# Minibinder variants against an Acidobacteriaceae STAS domain-containing protein

The target is a STAS domain-containing protein from Acidobacteriaceae.

Target sequence: MLRITVDENPETVVIKLEGRVAGPWAVELGRLWEEKAPVVAKKKLAIDLRETTFADAGGMRVLKTIYSQTGAALLTGTPWTEYLAEEVARKNEQQTELEG

Starting binder sequence: MSEEEKKKIKESLERVEKQVKAIKAGAYTEEYEKNDMKSFAAKFSYWLGRRIIRKTGDKELLRELDKLYKKWKETGELKYVEEIIELLKKRLQ

Computed backbone of the complex, before any changes:
């Protein structure tokens, strides 16, 4: 289950993700992004991952797409969410050194 | 490593341990979903271990961590992720 909150301010947009960015919820995030991208592209974007608990392969794909298109700030609060943000910002398979 | 940082790492270990327990209890019936959950837990546990090693210089921990992660990559068996979690918990006692 995922709750998506979009908080629009004059200079910024914050997309808050609470729960699991997985399965049908990853699809919903992708659809929301397609709808919001024109407006968000005119402002600074942050993705608030502090309440995000998990992302599956599809969810990660959507988050990476948003990040690559916008350079969004990724908000974190724990080692768990820091890892998630690092995965979102990670370049393709060529960065295997981090996986060891 | 400060006590505050140690506490945050312990909390993150509890979270990944909960994820592993959920996998074992059958919370994810679809094979692709179960595999995604296993992979995430393995990668996070390894990343967390490397973070501890970077902050402490603990070479023994590095050898044990890399050994277990290699076994995970070769087998896909969740028990190696569990062993990584236990290794890190012991290190943080």
């Amino acid at each position: 289950m995922l709750r998506i909150t979009v908080d629009e301010n004059p200079e910024t947009v914050v997309i808050k993700l609470e729960g699991r960015v997985a399965g049908p919820w990853a699809v919903e995030l992708g659809r929301l992004w397609e709808e919001k991208a024109p407006v968000v592209a005119k402002k600074k974007l942050a993705i608030d991952l502090r309440e995000t608990t998990f992302a599956d392969a599809g969810g990660m794909r959507v988050l990476k797409t948003i990040y690559s298109q916008t350079g969004a700030a990724l908000l974190t609060g724990t080692p768990w969410t820091e890892y998630l943000a690092e995965e979102v910002a990670r370049k393709n398979e060529q960065q295997t050194e981090l996986e060891g | 490593m400060s006590e505050e940082e140690k506490k945050k790492i312990k909390e993150s270990l509890e979270r990944v341990e909960k994820q592993v327990k959920a996998i074992k209890a059958g919370a994810y019936t679809e094979e692709y979903e179960k595999n995604d959950m296993k992979s995430f837990a393995a990668k996070f546990s390894y990343w967390l271990g490397r973070r501890i090693i970077r902050k402490t210089g603990d070479k023994e921990l590095l050898r044990e961590l890399d050994k277990l992660y290699k076994k995970w990559k070769e087998t896909g068996e969740l028990k190696y992720v569990e062993e990584i979690i236990e290794l890190l918990k012991k290190r943080l006692q």

All structures and binding effects described here are computed predictions, and however plausible, none has been measured.

## Helices 1 and 2 against target P79, D56 and Y83

The first variant makes the replacements I9S, S12N, D36E and Y46L in the starting binder, the initial template. Binder I9 grazes target P79, while S12 rests on that proline and hydrogen-bonds to the backbone of target W80. Binder D36 lies against the like-charged target D56, and Y46 has no lasting contact. This variant should bind the target far less tightly than the template. It finds no reliable placement, and the loss cannot be assigned to any one replacement.

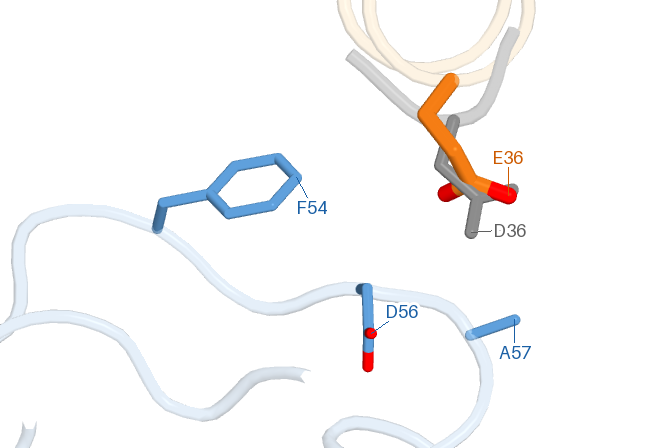
Binder D36E beside target F54, D56 and A57, with the old side chain in gray, the new one in orange and target residues in blue. In every panel, a dashed line is a polar contact in that particular model; the discussion ignores those that don't recur across predictions.

K8A shortens a helix 1 lysine that leans on target P79. For K8A, predicted binding to the target is about steady, and the template is unchanged. Alanine still reaches the proline, which suggests that the lysine's long, charged end adds little. Binder V16, D36 and F40 lose their packing against target W80, D56 and L84, respectively, at no evident net cost.

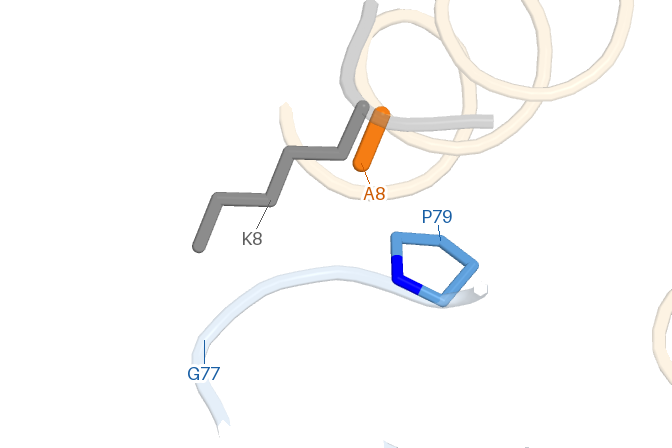
Binder K8A with target G77 and P79.

F44L and W47F shrink two aromatic residues on helix 2. Binder F44 covers target P79, W80 and Y83, while W47 lies against target P79, E82, Y83 and E86 and hydrogen-bonds to the last of these. The modelled effect on the binder's hold is a much looser grip. No dependable complex emerges, perhaps because trimming both neighbors removes more packing than this template can spare.

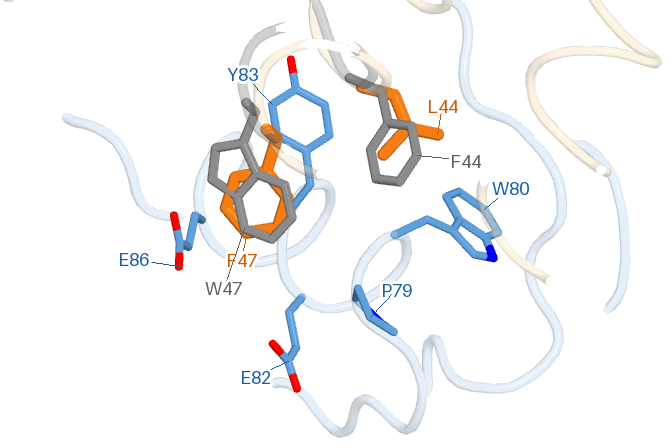
Binder W47F and F44L with target P79, W80, E82, Y83 and E86.

The next variant pairs W47F with M37E, which replaces a helix 2 methionine touching target F54. As a result of these replacements, predicted affinity increases, and both enter the template. Binder E37 stays against target F54 and adds a salt bridge to target R20. Binder F47 retains target E82, Y83 and E86 but gives up P79 and the hydrogen bond, while binder K43 now meets target Y83. The new charge pair is a plausible source of the gain, although neither replacement is tested alone.

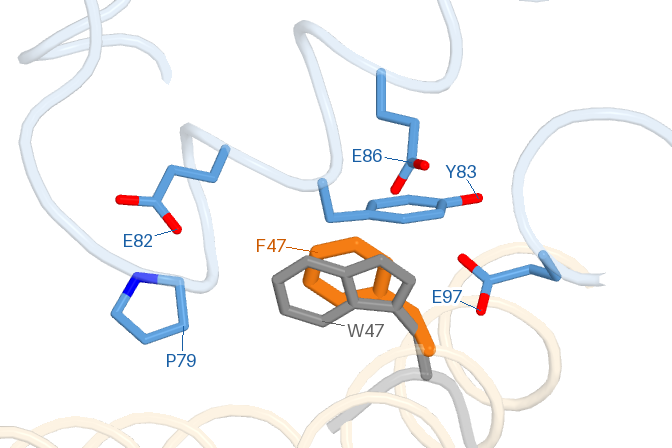
Binder W47F with target P79, E82, Y83, E86 and E97.

## Around target P79 and W80

K8Q, R15K, D36Y and Y46L come together. In the template, K8 touches target P79, R15 lies on target T53 and W80, D36 adjoins target D56, and Y46 has no regular partner. After these replacements, the expected affinity for the target is much lower. The binding geometry is too uncertain to show which change is responsible.

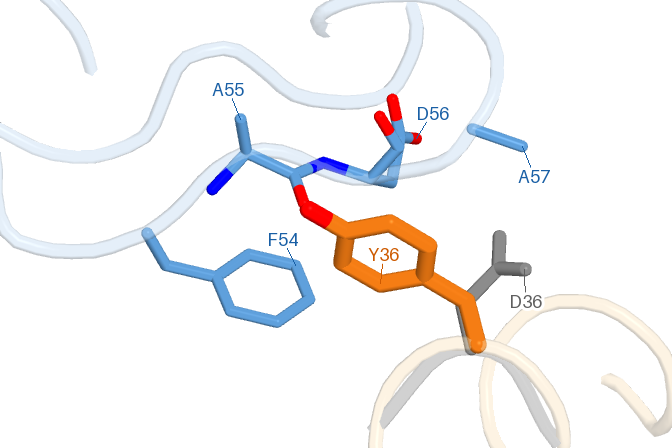
Binder D36Y, with the variant overlaid on the template's pose, near target F54, A55, D56 and A57.

S12A removes the hydroxyl from a helix 1 serine that, in this template, only brushes target P79 and W80. Next to the template, the S12A variant is predicted to bind the target far better, and it becomes the new template. Binder A12 settles against target P79, and the binder shifts on the target. Alanine favors a helix and has no polar group to bury, so it probably suits this close, nonpolar spot better than serine.

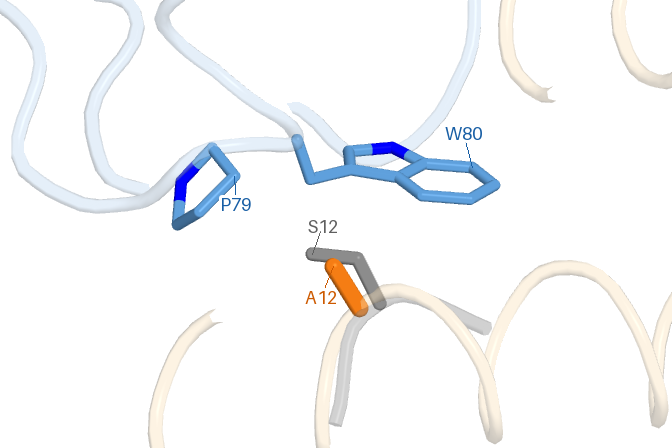
Binder S12A with target P79 and W80.

Another variant combines I9V, A12L, F44I and Y69K. Binder I9 skims target P79, A12 sits against it, and F44 spans target P79, W80 and Y83. Binder Y69, on helix 3, makes no stable contact. This variant should bind much less tightly than the template. It has no well-defined position on the target. Leucine may be too bulky for position 12, but the accompanying changes leave that open.

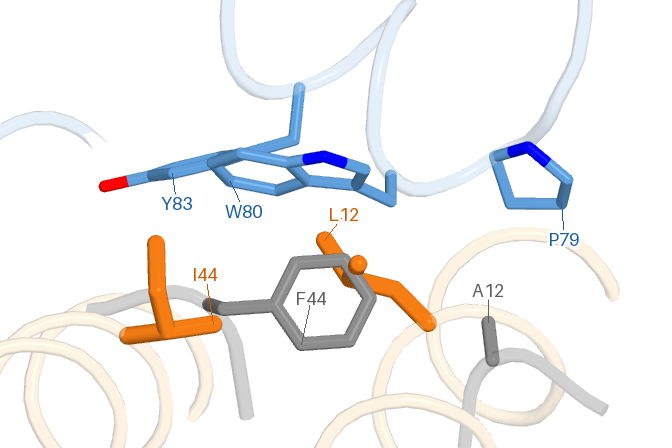
Binder F44I and A12L with target P79, W80 and Y83.

R15I, F40W, F47H and W72M involve all three helices. Binder R15 contacts target T53 and W80, F40 nestles among target F54, W80, Y83 and L84, and F47 meets target E82, Y83 and E86. Binder W72 has no persistent contact. For this set, computed binding is far lower. No convincing bound arrangement appears. Tryptophan could overfill the space at position 40, though the other replacements may also contribute.

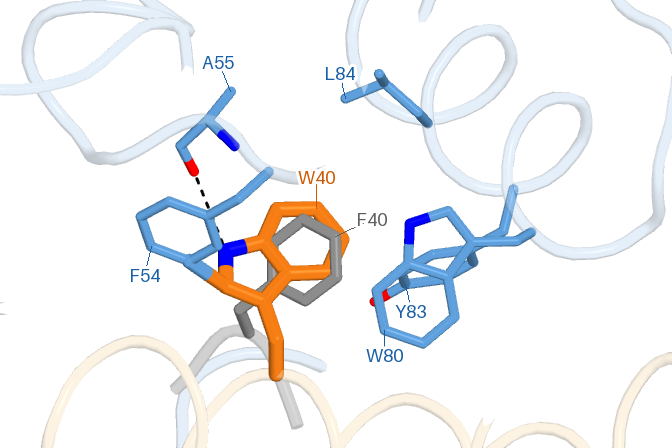
Binder F40W with target F54, A55, W80, Y83 and L84.

K8A and F44L return, now with R54K and D66N. Binder K8 touches target P79, and F44 touches target P79, W80 and Y83, whereas binder R54 and D66 have no steady partners on the target. The predicted effect on the binder's hold is a tighter grip, and all four replacements join the template. Binder A8 keeps target P79 and L44 keeps target W80 and Y83, but neither L44 nor A12 now presses on the proline.

The contacts alone do not explain the gain, though leucine may let the helices seat more comfortably. The template now carries both L44 and F47, a pair that fares badly in the starting binder, so their effect appears to depend on the surrounding residues.

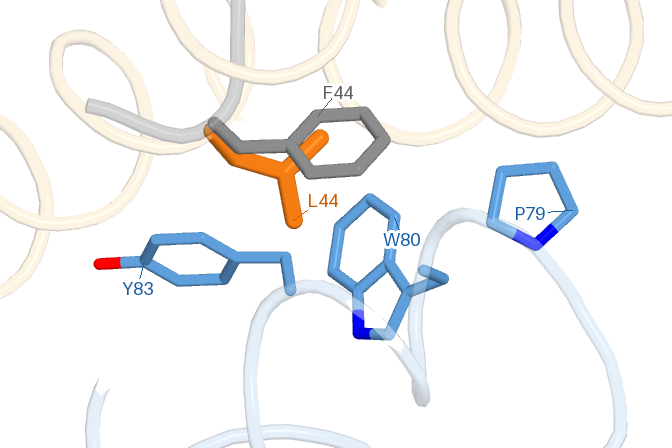
Binder F44L with target P79, W80 and Y83.

A12E and L44V replace an alanine lying just within reach of target P79 and W80 and a leucine resting on target W80 and Y83. As a result of the pair, modelled affinity decreases sharply. The variant cannot be placed with confidence. Glutamate may force bulk and charge into a nonpolar spot, valine may fall short of the aromatic rings, or both may apply.

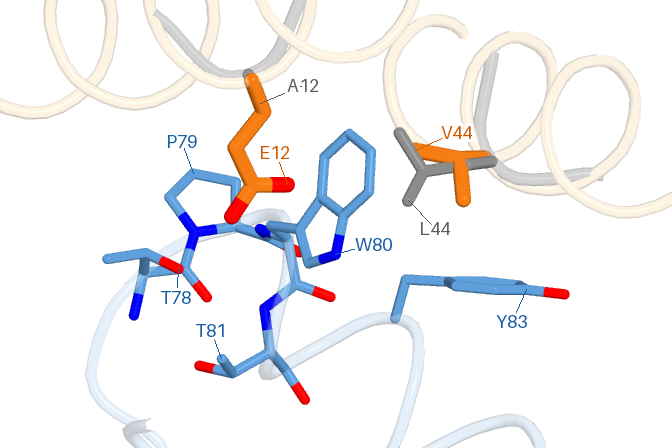
Binder L44V and A12E, with the variant overlaid on the template's pose, near target T78, P79, W80, T81 and Y83.

## The target's aromatic patch and its charged rim

R51H replaces the helix 2 arginine that forms a salt bridge with target E82. After R51H, the predicted affinity for the target is far lower. Histidine hardly reaches the glutamate. It is shorter than arginine and mostly uncharged at neutral pH, so the missing salt bridge is the likely cause.

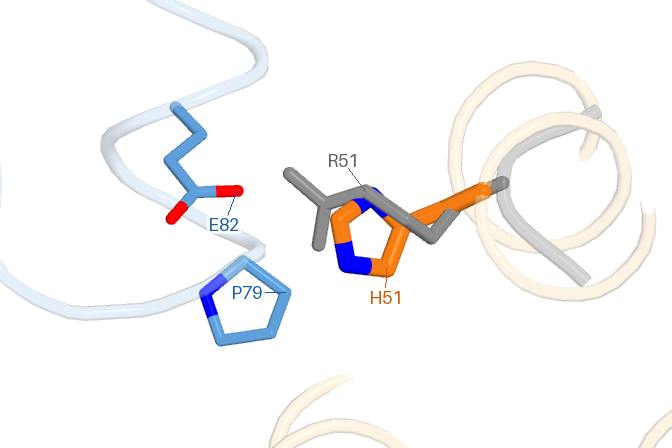
Binder R51H with target P79 and E82.

L44R and Y46F alter the leucine on target W80 and Y83 and a nearby tyrosine with no consistent target contact. Next to the template, this variant is expected to bind much worse. No trustworthy complex results. Placing a charge in the nonpolar interface at position 44 seems the likelier cause, although Y46F cannot be excluded.

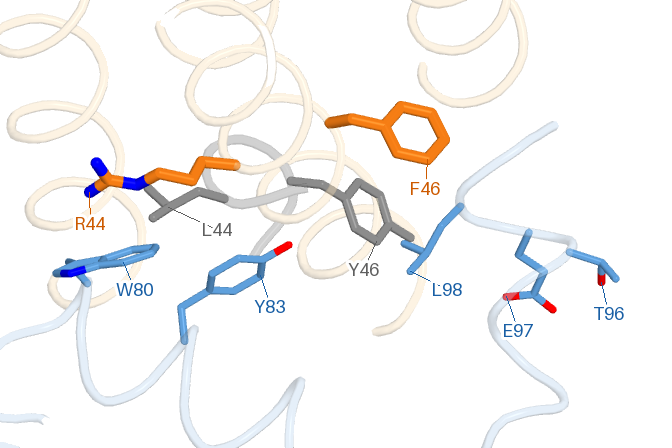
Binder L44R and Y46F with target W80, Y83, T96, E97 and L98.

F40L is paired with L62M. Binder F40 sits among target F54, W80, Y83 and L84, while L62 on helix 3 has no sustained contact. The variant should bind the target far less tightly than the template. The binder moves, L40 lands on target D56 and A57, and M62 remains without a partner.

In the new position, binder R15 hydrogen-bonds to the backbone of target T53, and binder Q19 touches target F54. Binder D36 leaves target D56 for a salt bridge with target R61, while binder E37 loses its bridge to target R20. The added contacts apparently cannot repay the loss of that bridge and of the ring in the aromatic patch.

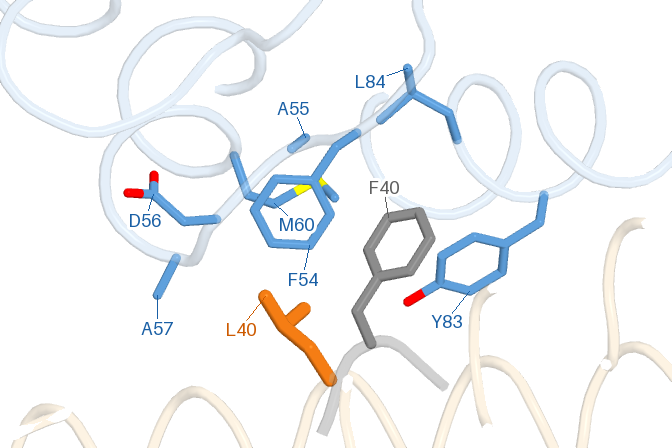
Binder F40L with target F54, A55, D56, A57, M60, Y83 and L84.

R15V and L44V put valine in place of two residues that contact target W80, with L44 also touching target Y83. For this pair, predicted binding is much lower. The bound geometry is unresolved. Valine is short and less suited to helices than either old residue, so it may leave the tryptophan poorly covered.

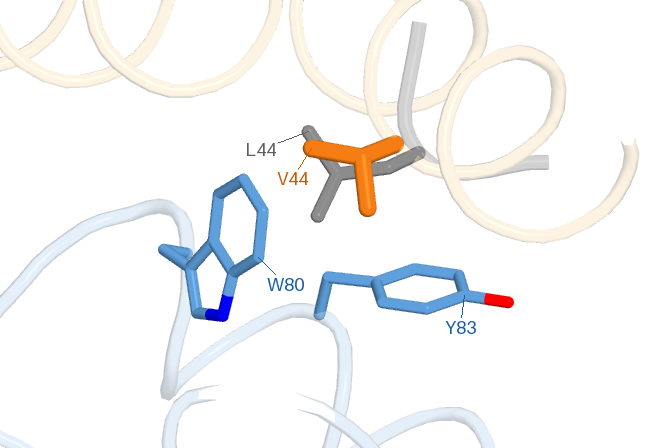
Binder L44V with target W80 and Y83.

R15E reverses the charge of the helix 1 residue lying on target W80. The computed effect on the binder's hold is a looser grip. Glutamate still touches the tryptophan, so no lost contact explains the result. Arginine's positive charge may simply pair better with the electron-rich ring and the generally acidic site.

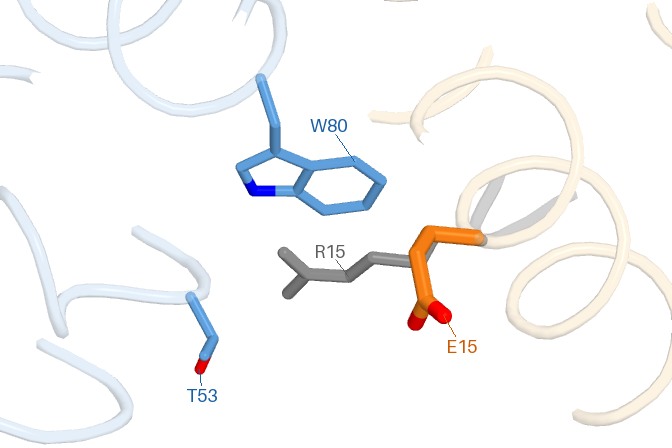
Binder R15E with target T53 and W80.

E37K, K43N, R50H and L62I are made together. Binder E37 bridges to target R20 and touches target F54, and K43 lies on target Y83. Binder R50 and L62 lack regular contacts. As a result of these replacements, expected affinity decreases greatly. The variant has no clear docking position. Lysine at position 37 would probably repel target R20, but its share of the loss is not isolated.

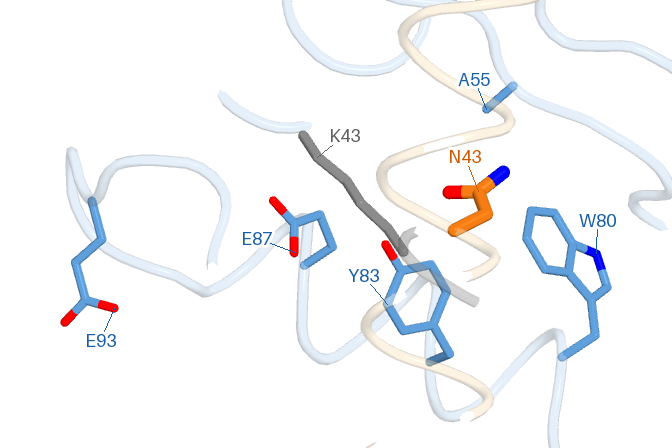
Binder K43N with target A55, W80, Y83, E87 and E93.

## The middle of helix 2 against target W80 and Y83

L44F restores the starting residue where leucine now meets target W80 and Y83. After L44F, the modelled affinity is far lower. Phenylalanine keeps those partners and regains target P79, but binder F40 loses target L84. The larger ring may keep F40 from seating fully. This single change supports a role for leucine in the earlier gain, and shows that reaching more target residues from one position need not help.

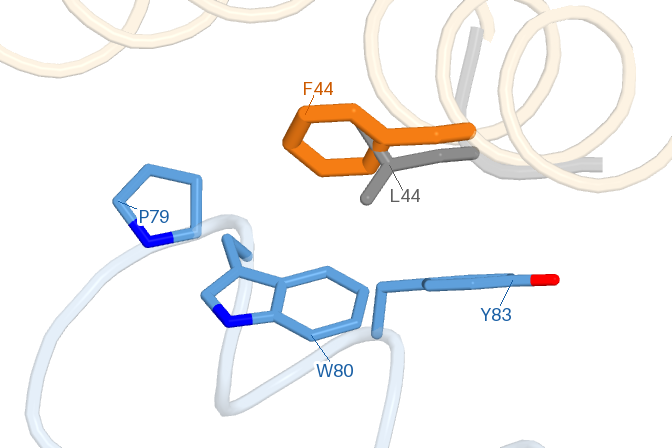
Binder L44F with target P79, W80 and Y83.

F40H changes the ring surrounded by target F54, W80, Y83 and L84. Next to the template, the F40H variant is predicted to bind far worse. It adopts no reliable position on the target. Together with the F40L variant, this suggests that the site needs a side chain that is both aromatic and nonpolar.

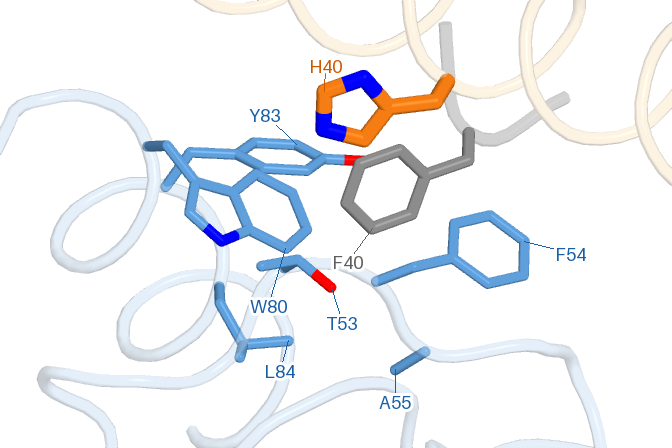
Binder F40H with target T53, F54, A55, W80, Y83 and L84.

L44I and N66E replace the leucine on target W80 and Y83 and a helix 3 asparagine with no lasting contact. This variant should bind the target about as well as the template, and it is not carried forward. Binder I44 keeps the same partners, E66 gains none, and binder V16 picks up target W80. Isoleucine matches leucine in size and appears to fill much the same space.

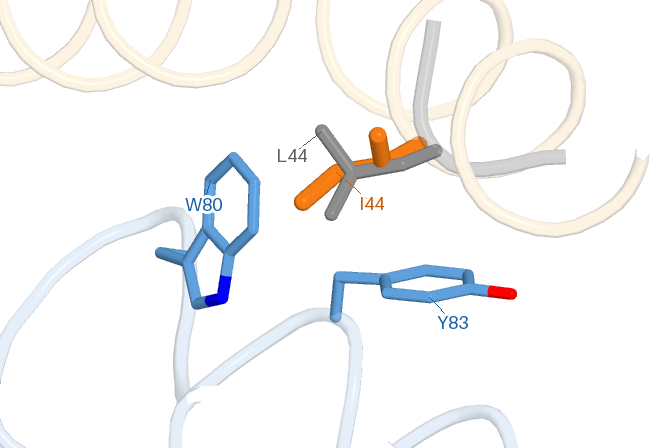
Binder L44I with target W80 and Y83.

## The whole interface

The best design carries K8A, S12A, M37E, F44L, W47F, R54K and D66N. It is predicted to bind far better than the starting binder, and its interface is modelled with confidence.

Final binder sequence: MSEEEKKAIKEALERVEKQVKAIKAGAYTEEYEKNDEKSFAAKLSYFLGRRIIKKTGDKELLRELNKLYKKWKETGELKYVEEIIELLKKRLQ

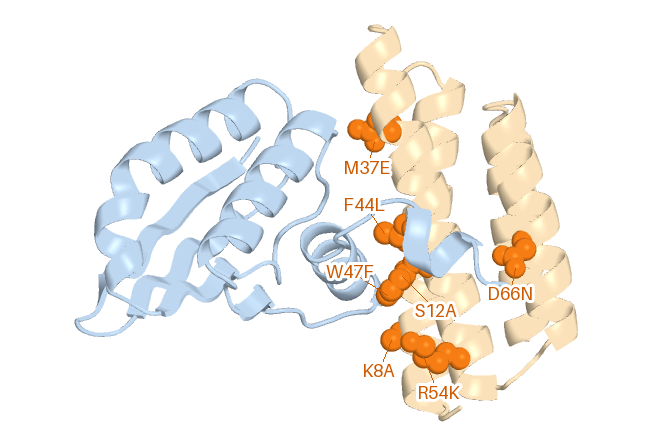
The final complex, with the target in pale blue, the binder in pale orange and side chains that differ from the start as orange spheres.

The predictions favor a binder whose helix 2 covers the nonpolar patch of target F54, W80, Y83 and L84. Binder position 40 does best with phenylalanine: histidine alone fares badly, as do the combinations containing leucine or tryptophan. In the final setting, position 44 prefers leucine to phenylalanine and accepts isoleucine, while every variant with valine or arginine there loses ground, always alongside other changes. Binder K43 and F47 complete the packing around target Y83.

At the rim, the predictions favor complementary charges, with binder R51 reaching target E82 and binder E37 facing target R20. The evidence is most direct for R51, since position 37 changes only in combinations. Binder D36 remains beside target D56 despite their like charges, and no variant tests it alone.

On helix 1, the favored residues are a small, nonpolar alanine at position 12, near target P79, and arginine at position 15, against target W80. Position 8 accepts either lysine or alanine. The predictions argue against a negative charge at 15, a polar ring at 40 and loss of the salt bridge at 51, and more tentatively against bulk or charge at 12 and a positive charge at 37 or 44.